# Design review: a minibinder against a betaproteobacterial nucleotidyltransferase

The starting design was a helical minibinder of 79 residues, modelled with helices 1, 4 and 5 against a nucleotidyltransferase from unclassified Betaproteobacteria. All structures and outcomes described here are computed predictions, plausible but untested by experiment.

Target sequence: MSERDVLYLEHILEAIVAIERYTAGGRDAFFADDMIQSAVIRQLEIVGEAVKNLSVDLVSRETAVPWKQAARTRDLLIHGYFRIDLDIVWNIVAHELTPLRENVRRILGASR

Starting design: SDENDSGWQQHIKSVFRQYARMFRNAKLRKRFPKTWAAKRAAQADDSLIDDFYEVLDENPDEVLALAREVDAEEARRAQ

On binder helix 1, Trp8 sat among the target's Pro66, Gln69, Ala70, Thr73, Ile92, Glu96, Leu97 and Leu100. Further along, the binder's His11 and Val15 met target Leu76, while its Gln18, Tyr19 and Met22 lay against the target loop carrying Tyr81, Phe82 and Arg83. Binder helix 4 placed Asp50 by target Lys68, and Tyr53 against target Arg72 and Leu76. Helix 5 covered the target's His79 and Tyr81.

A script chose the substitutions, all in the binder, and each mutant was built from and compared with the best design so far.

## 1. G7L+I12K

G7L+I12K underperformed the starting design in silico and was not kept. The backbone of binder Gly7 had hydrogen-bonded to target Glu96, and binder Ile12 had rested on target Gln69 and Arg72. The mutant could not be placed reliably on the target. Crowding at position 7 or a positive charge beside target Arg72 could have been responsible.

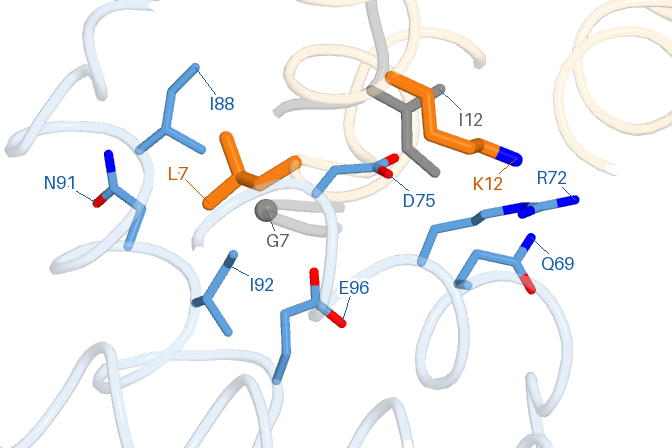
G7L+I12K, with old side chains in gray, new ones in orange and target residues, including Gln69, Arg72 and Glu96, in blue. The close-ups each come from a single predicted structure, whose polar contacts are dashed; the text counts only contacts that most of the models share.

## 2. V15A

Predicted affinity fell with V15A, so valine stayed. Binder Val15 had touched target Leu76 and Phe82, and with alanine the model found no dependable binding arrangement. Removing two methyl groups probably left those hydrophobic side chains poorly covered.

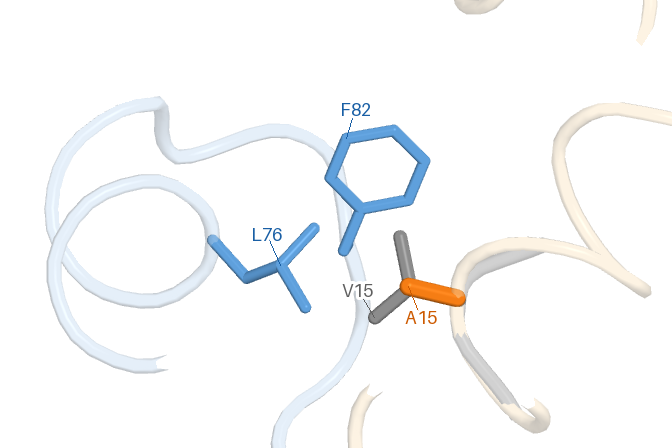
V15A beside target Leu76 and Phe82.

## 3. V15Y+A67I

V15Y+A67I was predicted to impair binding and was dropped. Binder Val15 had lain against target Leu76 and Phe82, and binder Ala67 against target Tyr81; the mutant's placement was too uncertain to give new contacts. Tyrosine may have been too large for position 15, although its effect was not separated from the isoleucine's.

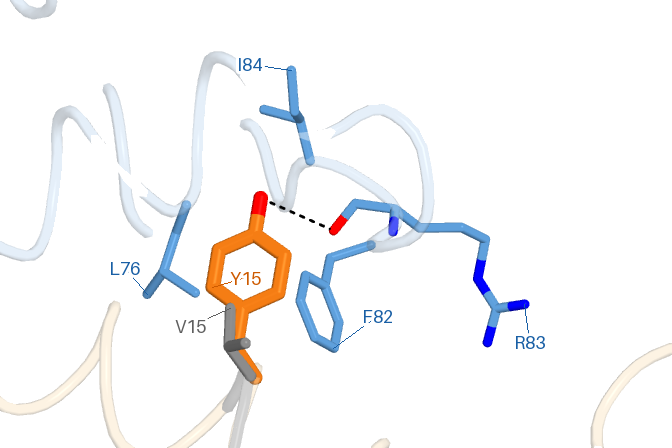
V15Y with target Leu76, Phe82, Arg83 and Ile84.

## 4. W8R+Q10I

The W8R+Q10I mutant underperformed in silico, leaving the starting design in place. Binder Trp8 had filled a largely nonpolar pocket between target helices, and binder Gln10 had touched target Ile88. No trustworthy complex emerged. Putting a charged arginine in that pocket seems the likelier cause, though Q10I may have contributed.

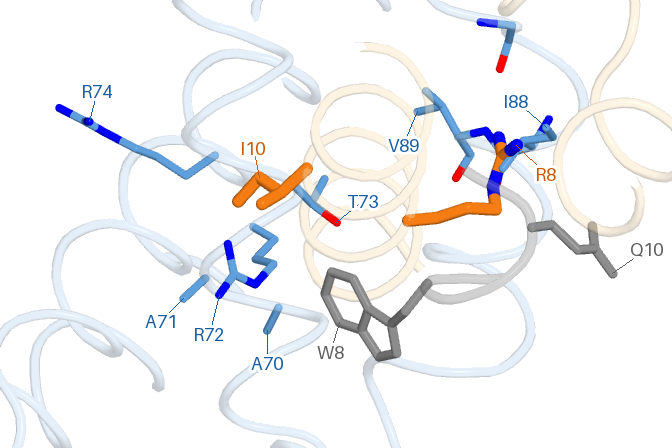
W8R+Q10I laid onto the earlier design's pose, with target residues including Ala70, Thr73 and Ile88.

## 5. M22F+E54W

With M22F+E54W, predicted affinity fell, and neither substitution was retained. Binder Met22 had contacted target Tyr81 and Phe82, whereas binder Glu54 had no consistent partner on the target. A rigid ring may have suited the loop less well than flexible methionine, but the mutant's position was unresolved, so the contacts do not settle the cause.

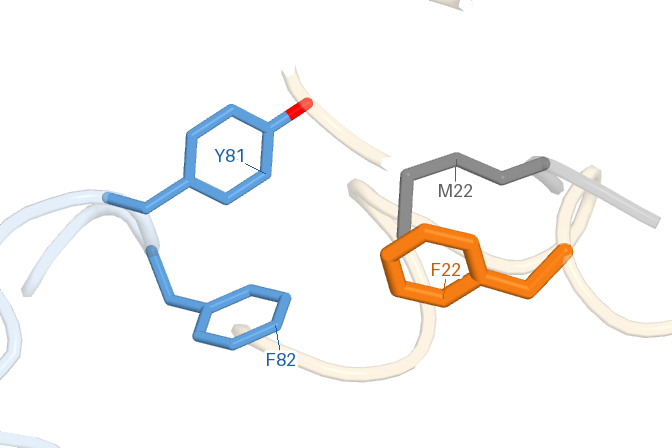
M22F superimposed on the earlier design's pose, near target Tyr81 and Phe82.

## 6. R21L+D50V

R21L+D50V was predicted to impair binding and was set aside. Binder Arg21 had only grazed target Tyr81, while binder Asp50 had formed a salt bridge with target Lys68. Valine cannot make that charge pair, but with two substitutions and no reliable model of the complex, the decline could not be assigned to the missing bridge.

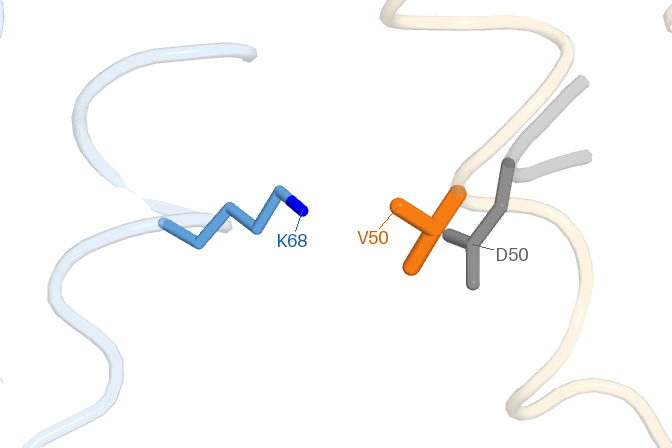
D50V next to target Lys68.

## 7. Q9H+Q10Y

Q9H+Q10Y underperformed in silico, so both glutamines remained. Binder Gln9 had made marginal contact with target Gln69, and binder Gln10 had leaned on target Ile88. The model could not position the mutant with confidence, and these modest original contacts offer no clear explanation.

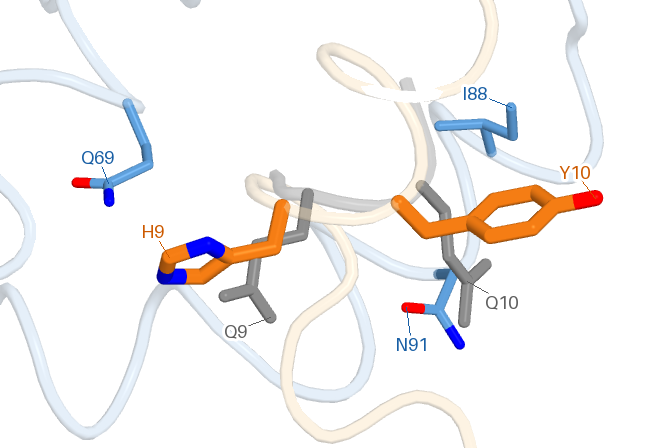
Q9H+Q10Y with target Gln69, Ile88 and Asn91.

## 8. W8Y

Predicted affinity fell when W8Y was made alone, and tryptophan was retained. Binder Trp8 had spanned the pocket from target Ala70 and Thr73 to target Ile92 and Leu100, whereas the tyrosine mutant had no well-defined placement. An aromatic ring alone was apparently insufficient, suggesting that the size and shape of the indole mattered.

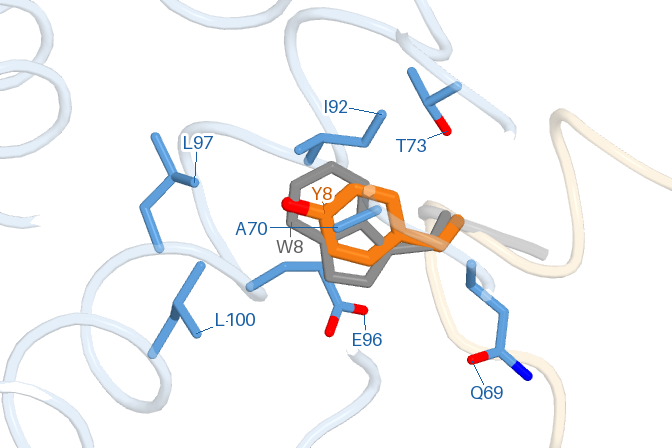
W8Y among target residues including Ala70, Thr73, Ile92, Leu97 and Leu100.

## 9. V15L

V15L was predicted to impair binding and was discarded. Binder Val15 had fitted against target Leu76 and Phe82, but leucine yielded no credible arrangement despite being similarly hydrophobic. Together with the alanine and tyrosine mutants, this suggests a closely fitted site that suited valine's compact, branched shape.

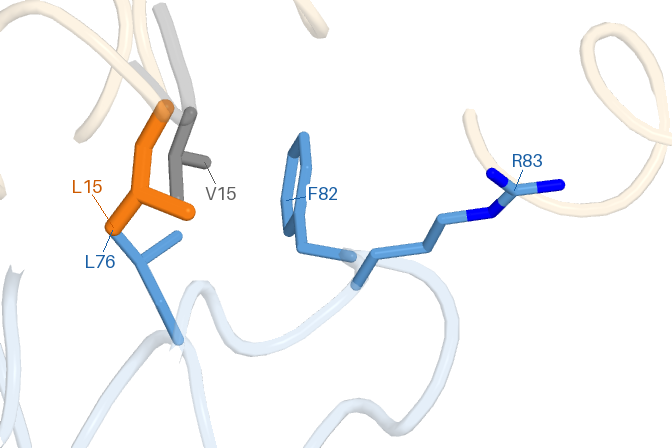
V15L beside target Leu76, Phe82 and Arg83.

## 10. R21L+R68M

The pair R21L+R68M underperformed in silico, and the starting design remained the best design so far. Binder Arg68 had lain against target Tyr81, which binder Arg21 only brushed. The new contacts could not be established. Losing an arginine against an aromatic ring may have cost something, but R21L, shared with mutant 6, could also explain the result.

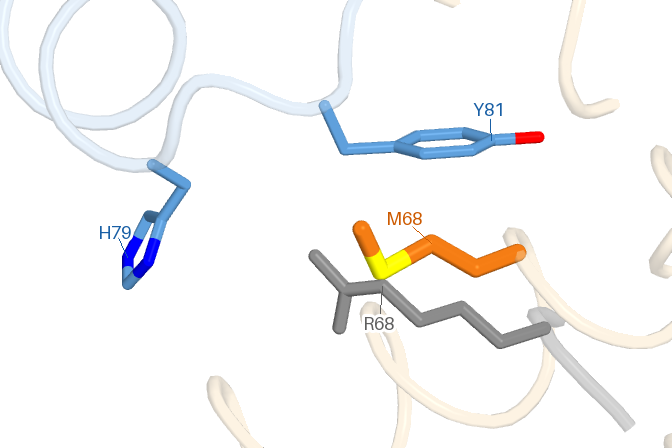
R68M near target His79 and Tyr81.

## 11. H11L

Predicted affinity rose sharply with H11L, which became the best design so far. Binder His11 had contacted target Thr73 and Leu76; leucine kept the contact with Leu76 and reached the target's Ile88 and Ile92. This aliphatic patch probably suited leucine better than a polar imidazole, which is costly to bury without hydrogen-bond partners.

Elsewhere, binder Ser6 and Gln18 gained hydrogen bonds to target Gln69 and Arg83, respectively, and binder Leu56 met target Phe82. Binder Gln18 lost its contact with target Phe82, as did binder Met22 with target Tyr81.

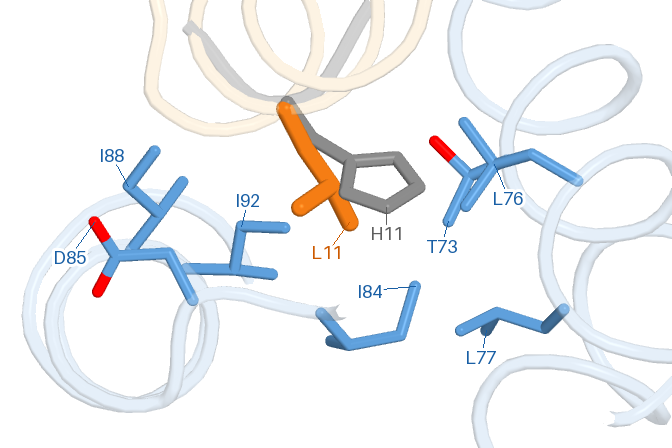
H11L with target residues including Thr73, Leu76, Ile88 and Ile92.

## 12. L56P+R68K

L56P+R68K was predicted to impair binding severely relative to the H11L design and was not carried forward. Binder Leu56 had touched target Asp75 and Phe82, but proline made no lasting contact. The binder's new Lys68 still lay on target Tyr81.

Although binder Leu11 picked up target Thr73, binder Asp50 lost its salt bridge to the target's Lys68, binder Tyr53 left target Leu76, and binder Gln18 lost a hydrogen bond to target Arg83. Proline lacks the backbone hydrogen that a helix needs and plausibly distorted helix 4, though it was not tested alone.

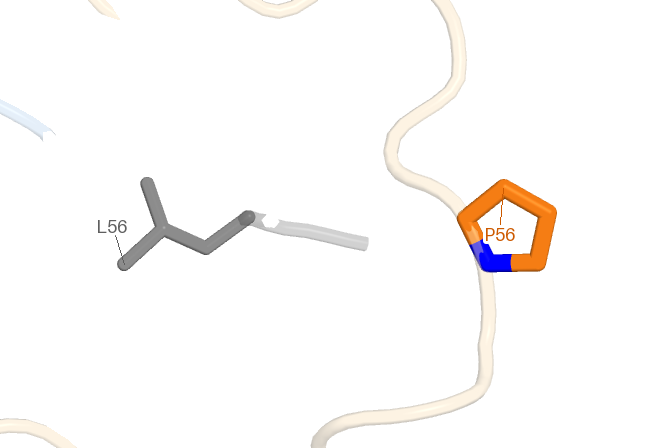
L56P with the old binder laid onto the new pose and no target residue near enough to be drawn.

## 13. D50F+P60I

D50F+P60I outperformed the H11L design in silico, and both substitutions were carried forward. In that design, binder Asp50 had formed salt bridges with target Lys68 and Arg72. Phenylalanine instead lay against both residues and target Gln69, probably using the hydrocarbon stems of their long side chains. Binder Ile60 touched target His79, as proline had.

Binder Leu11 traded target Leu76 for Thr73, while binder Ile12 reached target Leu76 and binder Gln18 regained target Phe82. The hydrogen bonds acquired with H11L disappeared. Either substitution, or both, could have produced the gain.

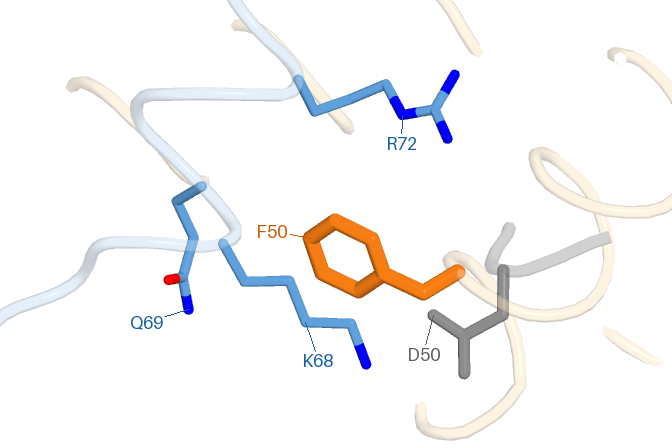
D50F alongside target Lys68, Gln69 and Arg72.

## 14. M22S+R68E

Predicted affinity fell steeply with M22S+R68E, so mutant 13 remained the best design so far. Binder Met22 had covered target Tyr81 and Phe82, whereas serine hydrogen-bonded to that tyrosine. Binder Glu68 stayed against target Tyr81 as arginine had, and binder Gln18 added a contact with target Arg83. These changes hardly explain so large a drop. One possibility is that reversing the charge was costly beside an aromatic ring, whose face generally favors cations.

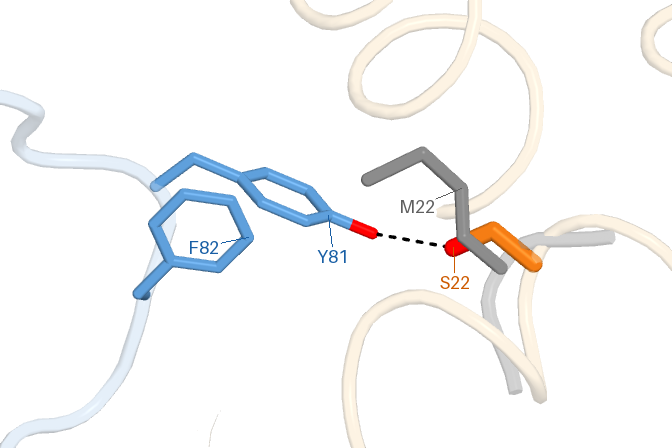
M22S beside target Tyr81 and Phe82.

## 15. M22S+A67I

M22S+A67I was predicted to improve binding over mutant 13 and became the best design so far. Binder Ser22 gave up methionine's packing against target Tyr81 and Phe82 and only skimmed the latter. Binder Ile67 reached both rings, where alanine had met only the tyrosine, and binder Val15 lost contact with target Phe82.

Isoleucine may have taken over space vacated by methionine, although neither substitution was isolated. The result also made R68E the stronger suspect in mutant 14, and V15Y in mutant 3.

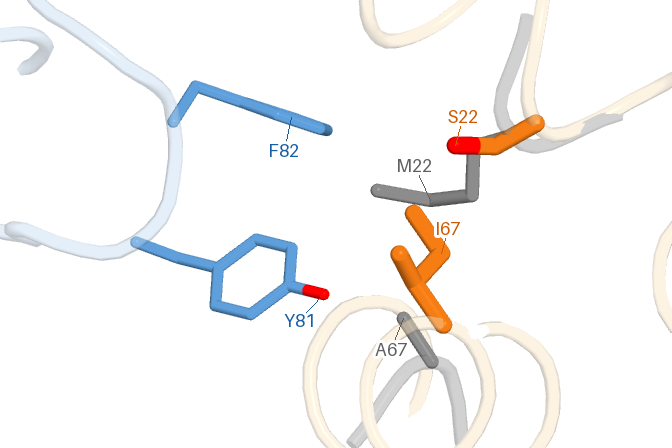
M22S+A67I with target Tyr81 and Phe82.

## 16. Y53D+L64F

Y53D+L64F underperformed mutant 15 by a wide margin in silico and was rejected. Binder Tyr53 had rested on target Arg72 and Leu76, but aspartate made only glancing contact with target Lys68. At binder position 64, phenylalanine kept target His79 and exchanged target Tyr81 for Leu76 and Phe82.

Binder Phe50 came away from target Lys68 and Gln69, and binder Gln18 from target Phe82. A new salt bridge from binder Asp57 to target Lys68 and a contact from binder Leu56 to target Arg72 evidently did not compensate. Loss of the tyrosine's broad surface is a plausible cause, but the bulkier residue at position 64 may also have shifted the interface.

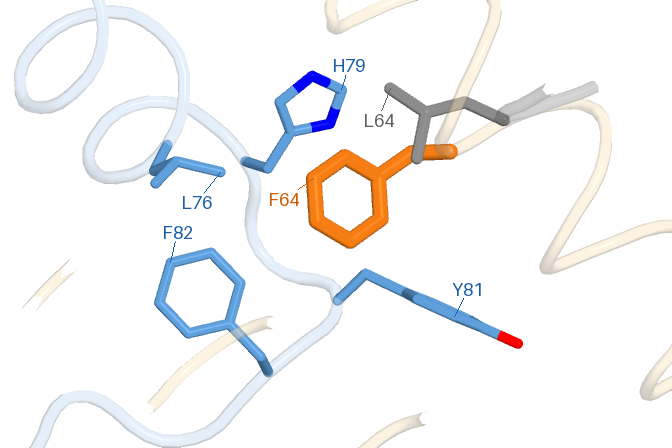
L64F with target Leu76, His79, Tyr81 and Phe82, the old binder laid onto the new pose.

## The final design

Mutant 15 was the best overall. It carried H11L+M22S+D50F+P60I+A67I and far outperformed the starting design in silico, with a confidently predicted interface.

Final sequence: SDENDSGWQQLIKSVFRQYARSFRNAKLRKRFPKTWAAKRAAQADDSLIFDFYEVLDENIDEVLALIREVDAEEARRAQ

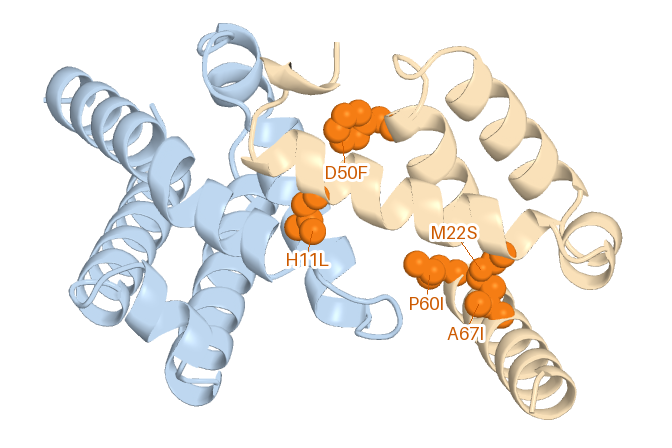
The whole final complex, with the target in pale blue, the binder in pale orange and side chains that differ from the start as orange spheres.

## What this target wants from a binder

The predictions favored closely fitted hydrophobic side chains on binder helix 1: tryptophan at position 8 for the pocket between target helices, valine at 15 against target Leu76, and leucine at 11. That leucine, the only individually isolated gain, finished against target Thr73, Leu77, Ile84 and Ile88. Around this core, hydrogen bonds joined the backbone of binder Gly7 to target Glu96, binder Gln10 to target Asn91, and binder Gln18 to the backbone of target Arg83.

Evidence for the other helices came from paired substitutions and is less certain. On binder helix 4, the favored design laid the aromatic Phe50 and Tyr53 along the target helix bearing Lys68, Arg72 and Leu76. On binder helix 5, the aliphatic Ile60, Leu64 and Ile67 together covered target His79, Tyr81 and Phe82, with a small serine nearby at binder position 22. Binder Arg68 lay against target Tyr81, and binder Asp71 hydrogen-bonded to it.

The predictions argued most directly against replacing binder Trp8 or resizing binder Val15, even conservatively. More tentatively, they disfavored proline within helix 4, acidic residues at binder positions 53 and 68, and bulk at position 7 combined with positive charge at 12.